# Shaping a helical minibinder against a Rhodococcus protein

The target, an unannotated protein from Rhodococcus kroppenstedtii, or possibly one domain of it: MVEQSASGTFDLGVTERDGVVIVSVFGEVDLVTSHRLAATAIPAAVDAEAGLIIDATEVTFLSSSGLSVLLQAIGAVPAGARSAIVSTHPSVRRVITVSGLDTTIVTTPDVESALRAVRNPR

The starting binder, 63 residues long: MSRREEEAREFIEDLENVRNFYLRLIYDEIRRGGSPEEVERIIRNMVKVFALALEEYAEEQRQ

This is the structural model for those sequences.
């Protein structure tokens, strides 16, 4: 295992809005930082009975390891609850598009749209 | 564990996690009575994610 710490630009936060759990991610998600993301996002997802939003608005790079962790978190969300991913950075949106995830997981350009999608499923 | 072994283990673990996610989507789709065409699309998406992971792994080996 590489023992390099993440750069000072990687950060995480967990909040709730209207019962929906929001995991906010900042910076670069690479092999090292993806472990930190998993340690926070997966437990938060387990408890997200009203829904989960991964807010990647401030993510500037997403490796396949990071994507793997996001998929794990989404898969851990309780049955009947929905999830969404928020992204803006072109490199992150490209990963979502090339992988085809935008056809499988709700993706939005902002948190407000994600909240509407999670709270008001079709 | 050597660096190469560690990288191989992490690569496989990522593929396993991706697989588990997409297998759950397939299972859920079949339970809903979804079409074989929709199941095929889910599998194709999983393969695309595998390809991304493989490209990153291969790039690491070239350095």
């Amino acid at each position: 295992m590489v023992e390099q710490s993440a750069s000072g630009t990687f950060d995480l936060g967990v909040t709730e809005r209207d019962g929906v759990v929001i995991v906010s991610v900042f910076g670069e998600v690479d092999l090292v930082t993806s472990h930190r993301l998993a340690a926070t996002a997966i437990p938060a997802a387990v408890d997200a009975e009203a829904g989960l939003i991964i807010d990647a608005t401030e993510v500037t790079f997403l490796s396949s390891s990071g994507l793997s962790v996001l998929l794990q978190a989404i898969g851990a969300v309780p049955a009947g609850a929905r999830s969404a991913i928020v992204s803006t950075h072109p490199s992150v949106r490209r990963v979502i598009t090339v992988s085809g995830l935008d056809t499988t997981i709700v993706t939005t350009p902002d948190v407000e749209s994600a909240l509407r999608a999670v709270r008001n499923p079709r | 564990m050597s660096r190469r072994e560690e990288e191989a283990r992490e690569f496989i673990e990522d593929l396993e996690n991706v697989r588990n996610f997409y297998l759950r989507l397939i299972y859920d789709e079949i339970r809903r009575g979804g079409s074989p065409e929709e199941v095929e699309r889910i599998i194709r998406n999983m393969v695309k994610v595998f390809a991304l992971a493989l490209e990153e792994y291969a790039e690491e080996q070239r350095q």

The site is mostly helical, with a hydrophobic patch around the target's Leu67, Leu71 and Ile74, flanked by Ser63 to Ser65 on one side and Ser99 to Thr104 on the other. Two binder helices cover it.

All structures and outcomes here come from comparing computed models, not from measurement. Each candidate edits the baseline, the best binder so far.

## The hydrophobic patch and its rim

Problem: Only edits that improve predicted binding are worth keeping. Do phenylalanine 21 to valine and alanine 53 to glutamate qualify?

Solution: They don't; predicted binding falls sharply. The binder's Phe21 reaches the target's Leu71, Ile74, Gly75 and Ile105, whereas valine reaches only Leu71 and Gln72. Glu53 gains a hydrogen bond to the target's Ser64, but the lost hydrophobic cover probably matters more.

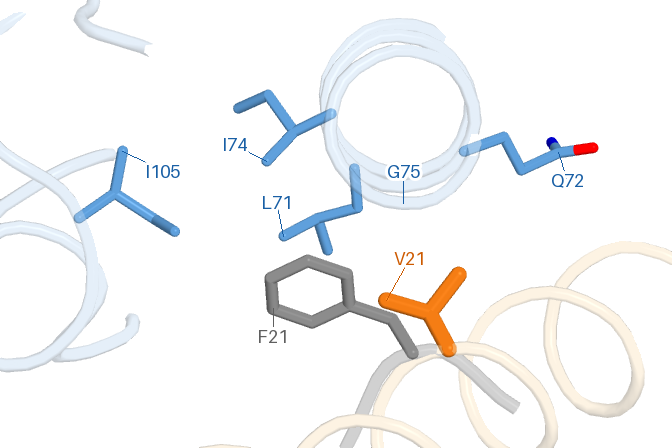
Phenylalanine 21 to valine near the target's Leu71, Ile74 and Ile105, with the old side chain gray, the new orange and target residues blue. These views use one predicted model apiece and draw its polar contacts as dashes; only those that persist from model to model count as bonds in the text.

Problem: What is the verdict on glutamate 10 to lysine, phenylalanine 21 to valine, tyrosine 22 to leucine and leucine 52 to isoleucine?

Solution: A large predicted hindrance. The binder cannot be placed reliably, so its new contacts are unknown. Removing both aromatic rings near the target's Leu71 is a plausible cause.

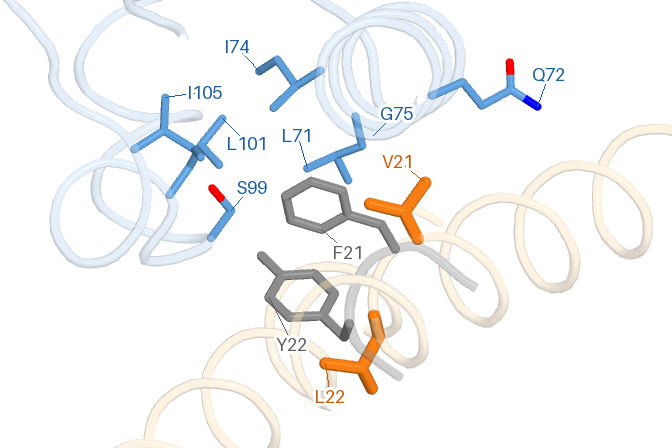
Phenylalanine 21 to valine and tyrosine 22 to leucine, near the target's Leu71, Ile74 and Leu101.

Problem: Are aspartate 14 to histidine and asparagine 17 to glycine bad news?

Solution: Yes, predicted binding weakens. Position 14 trades its hydrogen bond with the target's Ser65 for one from its own backbone to Ser68. Gly17 only grazes the target's Gln72, where asparagine rested, and may also loosen the helix.

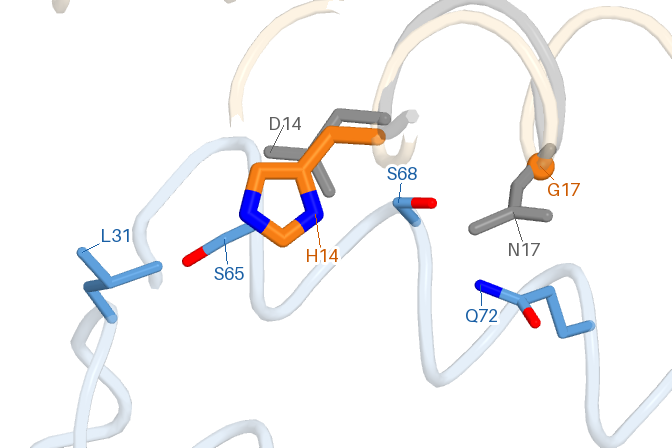
Aspartate 14 to histidine and asparagine 17 to glycine, beside the target's Ser65, Ser68 and Gln72.

Problem: Do glutamate 6 to arginine, aspartate 14 to histidine, tyrosine 22 to valine and asparagine 45 to tyrosine earn a place?

Solution: No; the prediction is far worse, with no dependable binding arrangement. The binder's Asn45 hydrogen-bonds to the target's Thr103 and Thr104, and bulky tyrosine may not fit there.

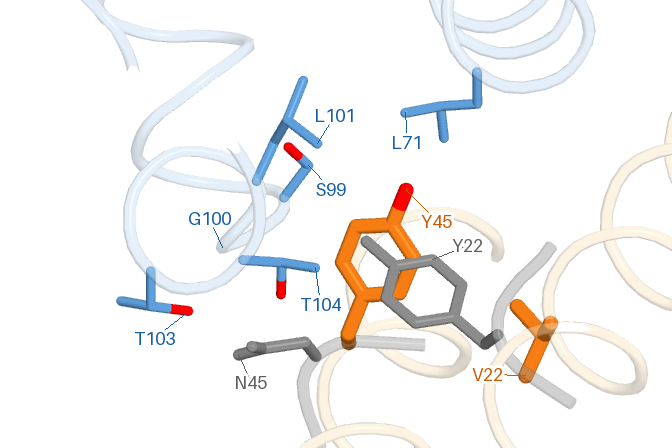
Asparagine 45 to tyrosine and tyrosine 22 to valine, near the target's Leu71, Thr103 and Thr104.

Problem: Do glutamate 6 to arginine, lysine 48 to asparagine, alanine 53 to leucine and glutamine 61 to methionine help or hinder?

Solution: Neither, really, in the prediction, so the baseline stays. Positions 6 and 61 have no lasting target contact, and Asn48 touches the target's Ser99 as lysine does. Leu53 settles against the target's Ser64, while contacts with Leu31 and Ser63 disappear.

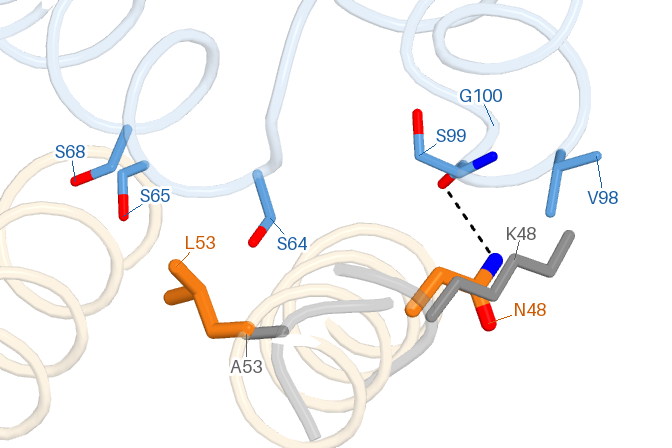
Lysine 48 to asparagine and alanine 53 to leucine, near the target's Ser99 and Ser64.

Problem: Do aspartate 14 to tyrosine, valine 18 to lysine, lysine 48 to glutamine and leucine 52 to lysine spell trouble?

Solution: Yes, serious predicted trouble, and the docking is uncertain. The binder's Val18 lies against the target's Ser68, and Leu52 near Val95 and Val98. Lysines here may bury charge, which is costly without a partner.

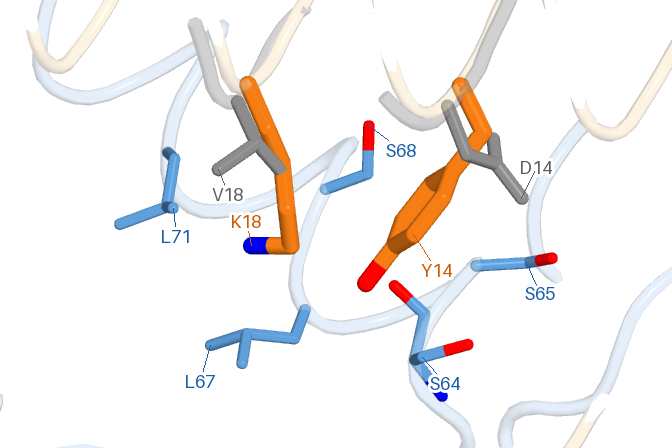
Aspartate 14 to tyrosine and valine 18 to lysine, overlaid on the baseline pose near the target's Ser65 and Ser68.

Problem: Are leucine 25 to asparagine and valine 49 to aspartate worth keeping?

Solution: No; expected binding drops steeply, and no convincing complex emerges. The binder's Leu25 covers the target's Thr104, and Val49 meets Leu67 and Ser99. A carboxylate beside that leucine seems especially unsuitable.

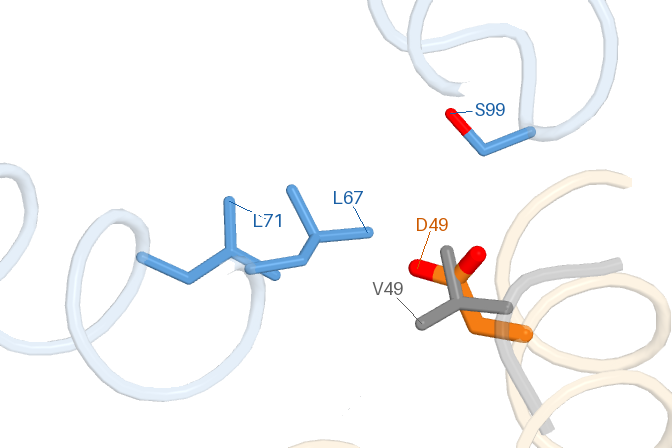
Valine 49 to aspartate, overlaid on the baseline pose near the target's Leu67, Leu71 and Ser99.

Problem: How should we judge phenylalanine 21 to valine, arginine 41 to isoleucine, asparagine 45 to valine and leucine 52 to isoleucine?

Solution: As a major predicted hindrance. Val21 keeps only the target's Leu71, and positions 41 and 45 lose their hydrogen bonds to the target's threonines. The binder's Tyr22 gains one to Thr104, apparently too little compensation.

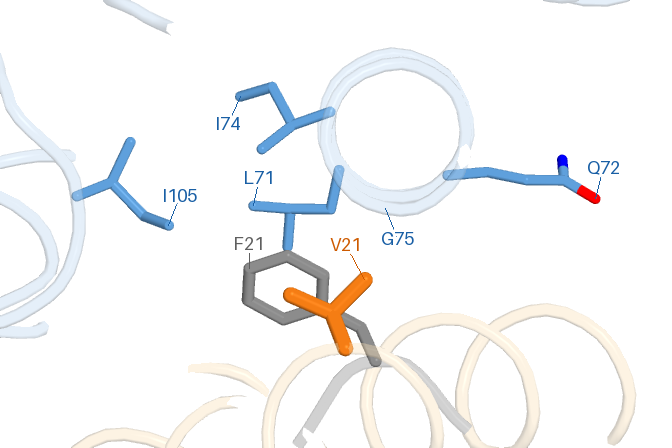
Phenylalanine 21 to valine, beside the target's Leu71, Ile74 and Ile105.

## The serines and the opposite edge

Problem: Is there harm in aspartate 14 to serine and glutamate 56 to valine?

Solution: Yes, severe predicted harm, leaving the binder's position unresolved. Its Asp14 hydrogen-bonds to the target's Ser65, and Glu56 to both backbone and side chain of Ser64. Valine's side chain cannot form such bonds, a likely factor.

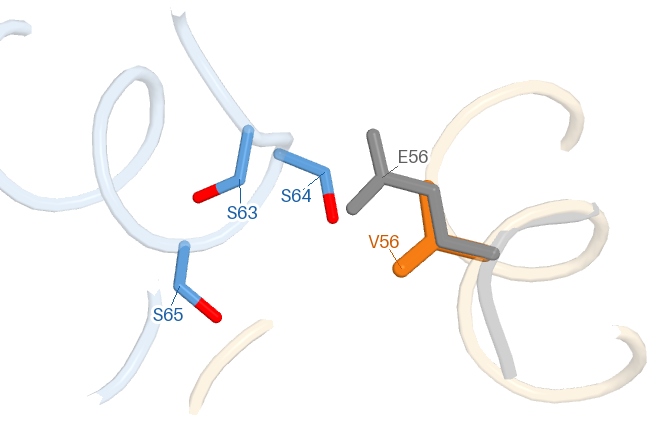
Glutamate 56 to valine, overlaid on the baseline pose by the target's Ser63, Ser64 and Ser65.

Problem: Do phenylalanine 21 to leucine, tyrosine 22 to methionine, arginine 41 to threonine and lysine 48 to asparagine make the cut?

Solution: They don't; modelled binding is much poorer, without a trustworthy placement. Leucine may not replace the ring's broad surface, and threonine is probably too short to reach the target's Thr103.

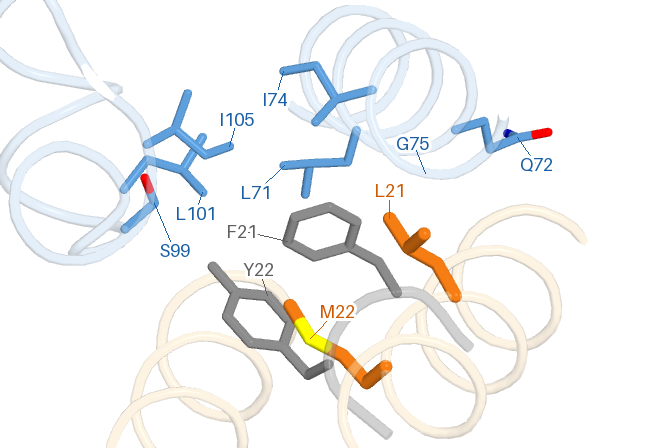
Phenylalanine 21 to leucine and tyrosine 22 to methionine, near the target's Leu71, Ile74 and Leu101.

Problem: Help or hindrance: glutamate 6 to aspartate, phenylalanine 21 to methionine, leucine 52 to tyrosine and glutamate 56 to lysine?

Solution: A heavy predicted hindrance, with no clear fit. Both the ring on the target's Leu71 and the carboxylate at its Ser64 go, so blame cannot be apportioned.

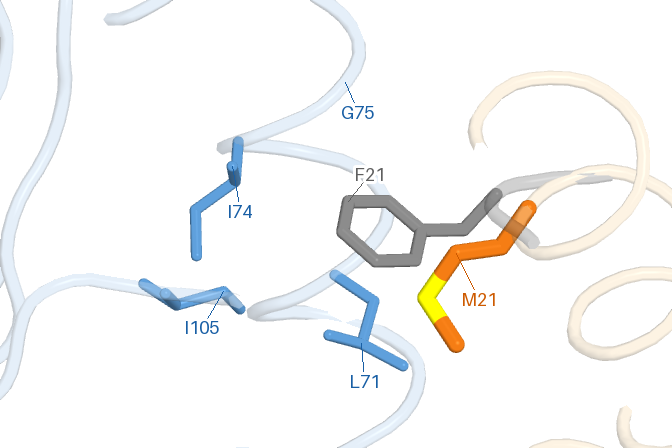
Phenylalanine 21 to methionine, overlaid on the baseline pose near the target's Leu71, Ile74 and Ile105.

Problem: Are aspartate 14 to proline and lysine 48 to arginine bad news?

Solution: No, good news: predicted binding improves, and both edits enter the baseline. Pro14 still touches the target's Ser65, and its backbone hydrogen-bonds to Ser68. Arg48 keeps the contact with the target's Ser99 and adds a hydrogen bond to Val98's backbone. That bond may help, particularly as proline usually strains helices, but neither edit is tested alone.

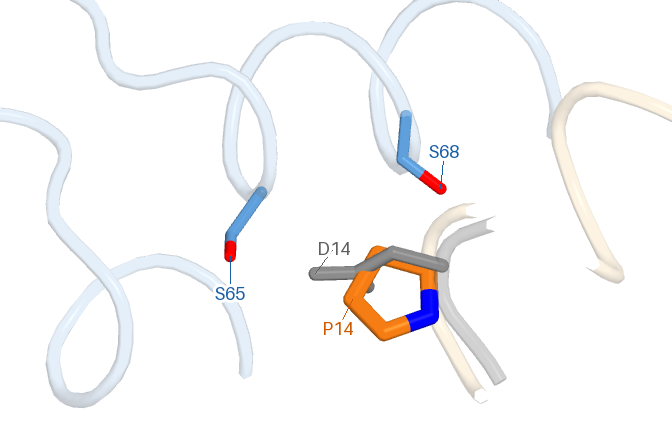
Aspartate 14 to proline, beside the target's Ser65 and Ser68.

Problem: Do arginine 19 to lysine and alanine 53 to leucine qualify?

Solution: No; predicted binding goes down. Position 19 stays off the interface, and Leu53 leans on the target's Ser64. Contacts with the target's Leu31 and Ser63 and the bond to Ser68 vanish, while others form around Thr103 to Ile105. This mixed exchange does not clearly explain the decline.

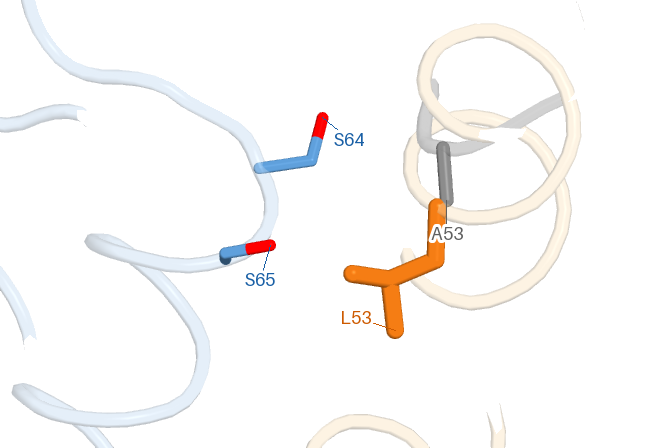
Alanine 53 to leucine, beside the target's Ser64 and Ser65.

Problem: What is the verdict on proline 14 to tyrosine, asparagine 45 to histidine, arginine 48 to tryptophan and glutamate 56 to serine?

Solution: A large predicted setback, with the complex left uncertain. The edits replace side chains that hydrogen-bond to the target's Thr103, Val98 and Ser64, possibly loosening both edges together.

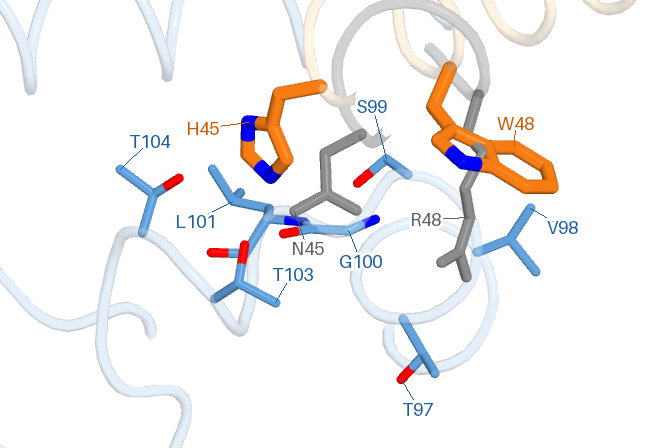
Asparagine 45 to histidine and arginine 48 to tryptophan, near the target's Val98, Ser99 and Thr103.

Problem: Do tyrosine 22 to glutamine and glutamate 56 to glutamine hurt?

Solution: Yes, badly, in the prediction, and the binder shifts. Gln22 leaves the target's Leu71 and Leu101 to hydrogen-bond with the backbone of Val98 and Ser99. Gln56 loses glutamate's bonds to the target's Ser64, suggesting that charge matters there, though either edit could drive the shift.

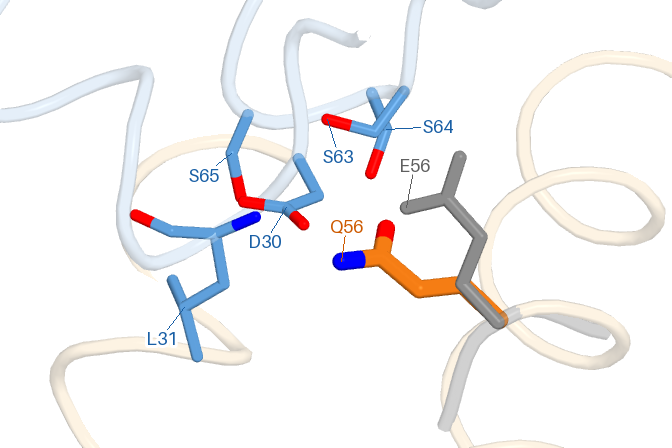
Glutamate 56 to glutamine near the target's Leu31, Ser63 and Ser64, with the old binder overlaid on the new pose.

## Along the first helix and across to the second

Problem: Do glutamate 10 to glutamine, phenylalanine 21 to leucine, arginine 48 to alanine and alanine 53 to isoleucine deserve keeping?

Solution: No; predicted binding plunges, and no credible docking appears. Losing the ring over the target's Leu71 and Ile74, along with arginine's bond to Val98, may be responsible.

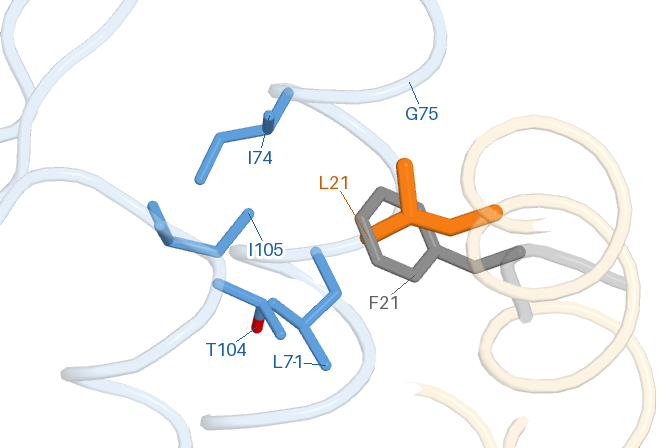
Phenylalanine 21 to leucine, near the target's Leu71, Ile74 and Gly75.

Problem: Do proline 14 to histidine, asparagine 17 to alanine, valine 49 to threonine and alanine 53 to leucine help or hinder?

Solution: They help predicted binding, and all join the baseline. His14 lies against the target's Ser65 and Ser68, bonding to Ser68 through its side chain. Ala17 retains the target's Gln72, Leu53 meets Ser64, and Thr49 only brushes Leu67. The binder's Arg41 gains hydrogen bonds to Thr103, though Glu56 loses its bond to Ser64's side chain. Histidine and alanine may also steady the helix, but no edit can take sole credit.

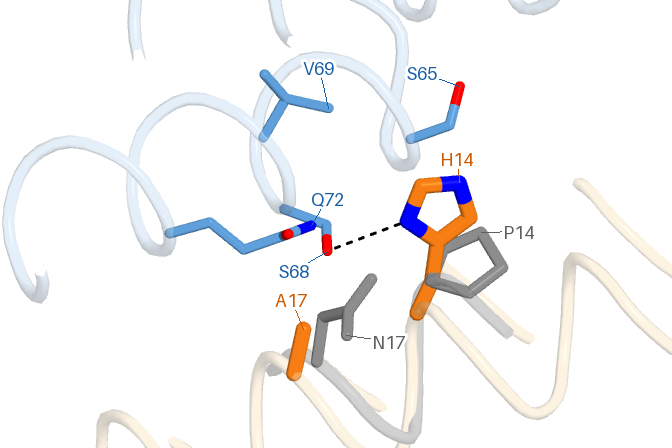
Proline 14 to histidine and asparagine 17 to alanine, beside the target's Ser65, Ser68 and Gln72.

Problem: Are glutamate 10 to arginine and valine 18 to glycine unwelcome?

Solution: Yes, predicted binding is far weaker. Arg10 touches the target's Leu31 but forfeits glutamate's hydrogen bond to His35. Gly18 loses contact with the target's Ser68, probably leaving a gap and a floppier helix.

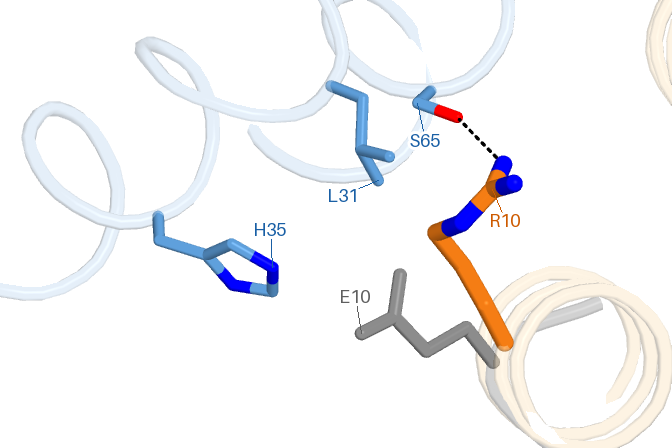
Glutamate 10 to arginine, near the target's Leu31 and His35.

## The whole interface

The best design carries His14, Ala17, Arg48, Thr49 and Leu53. It is predicted to bind far better than the start, with a confidently modelled interface.

Its sequence: MSRREEEAREFIEHLEAVRNFYLRLIYDEIRRGGSPEEVERIIRNMVRTFALLLEEYAEEQRQ

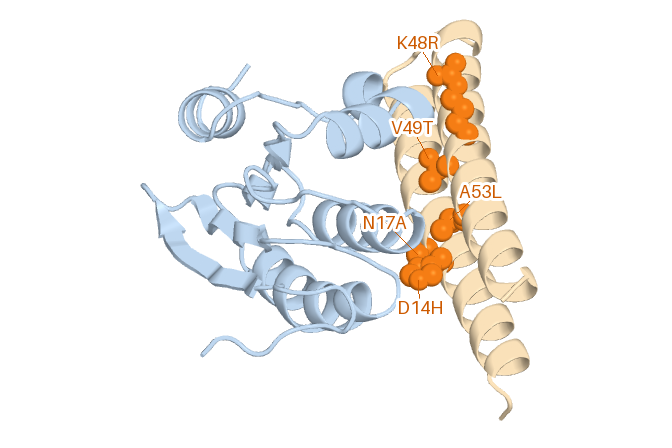
The final complex, with the target pale blue, the binder pale orange and side chains that differ from the start as orange spheres.

The predictions favor a hydrophobic center: the binder's Phe21 over the target's Leu71, Ile74, Gly75 and Ile105, with Val18 against Ser68 and Leu52 against Val98 and Ser99. Around it they favor hydrogen-bonding side chains: Glu56 at the target's Ser64 and Ser65, His14 at Ser68, Glu10 at His35, and Arg41 and Asn45 at the Gly100 to Thr104 edge. Arg48 finishes against the target's Ser99, without its earlier bond to Val98. The binder's His14 and Leu53 also appear in poorer candidates, so their value is uncertain and may depend on context.

The predictions argue against replacing the binder's Phe21, Tyr22, Asn45 or Glu56, placing charge at 18, 49 or 52, or putting glycine at 17 or 18. Each warning rests on edits made in combination.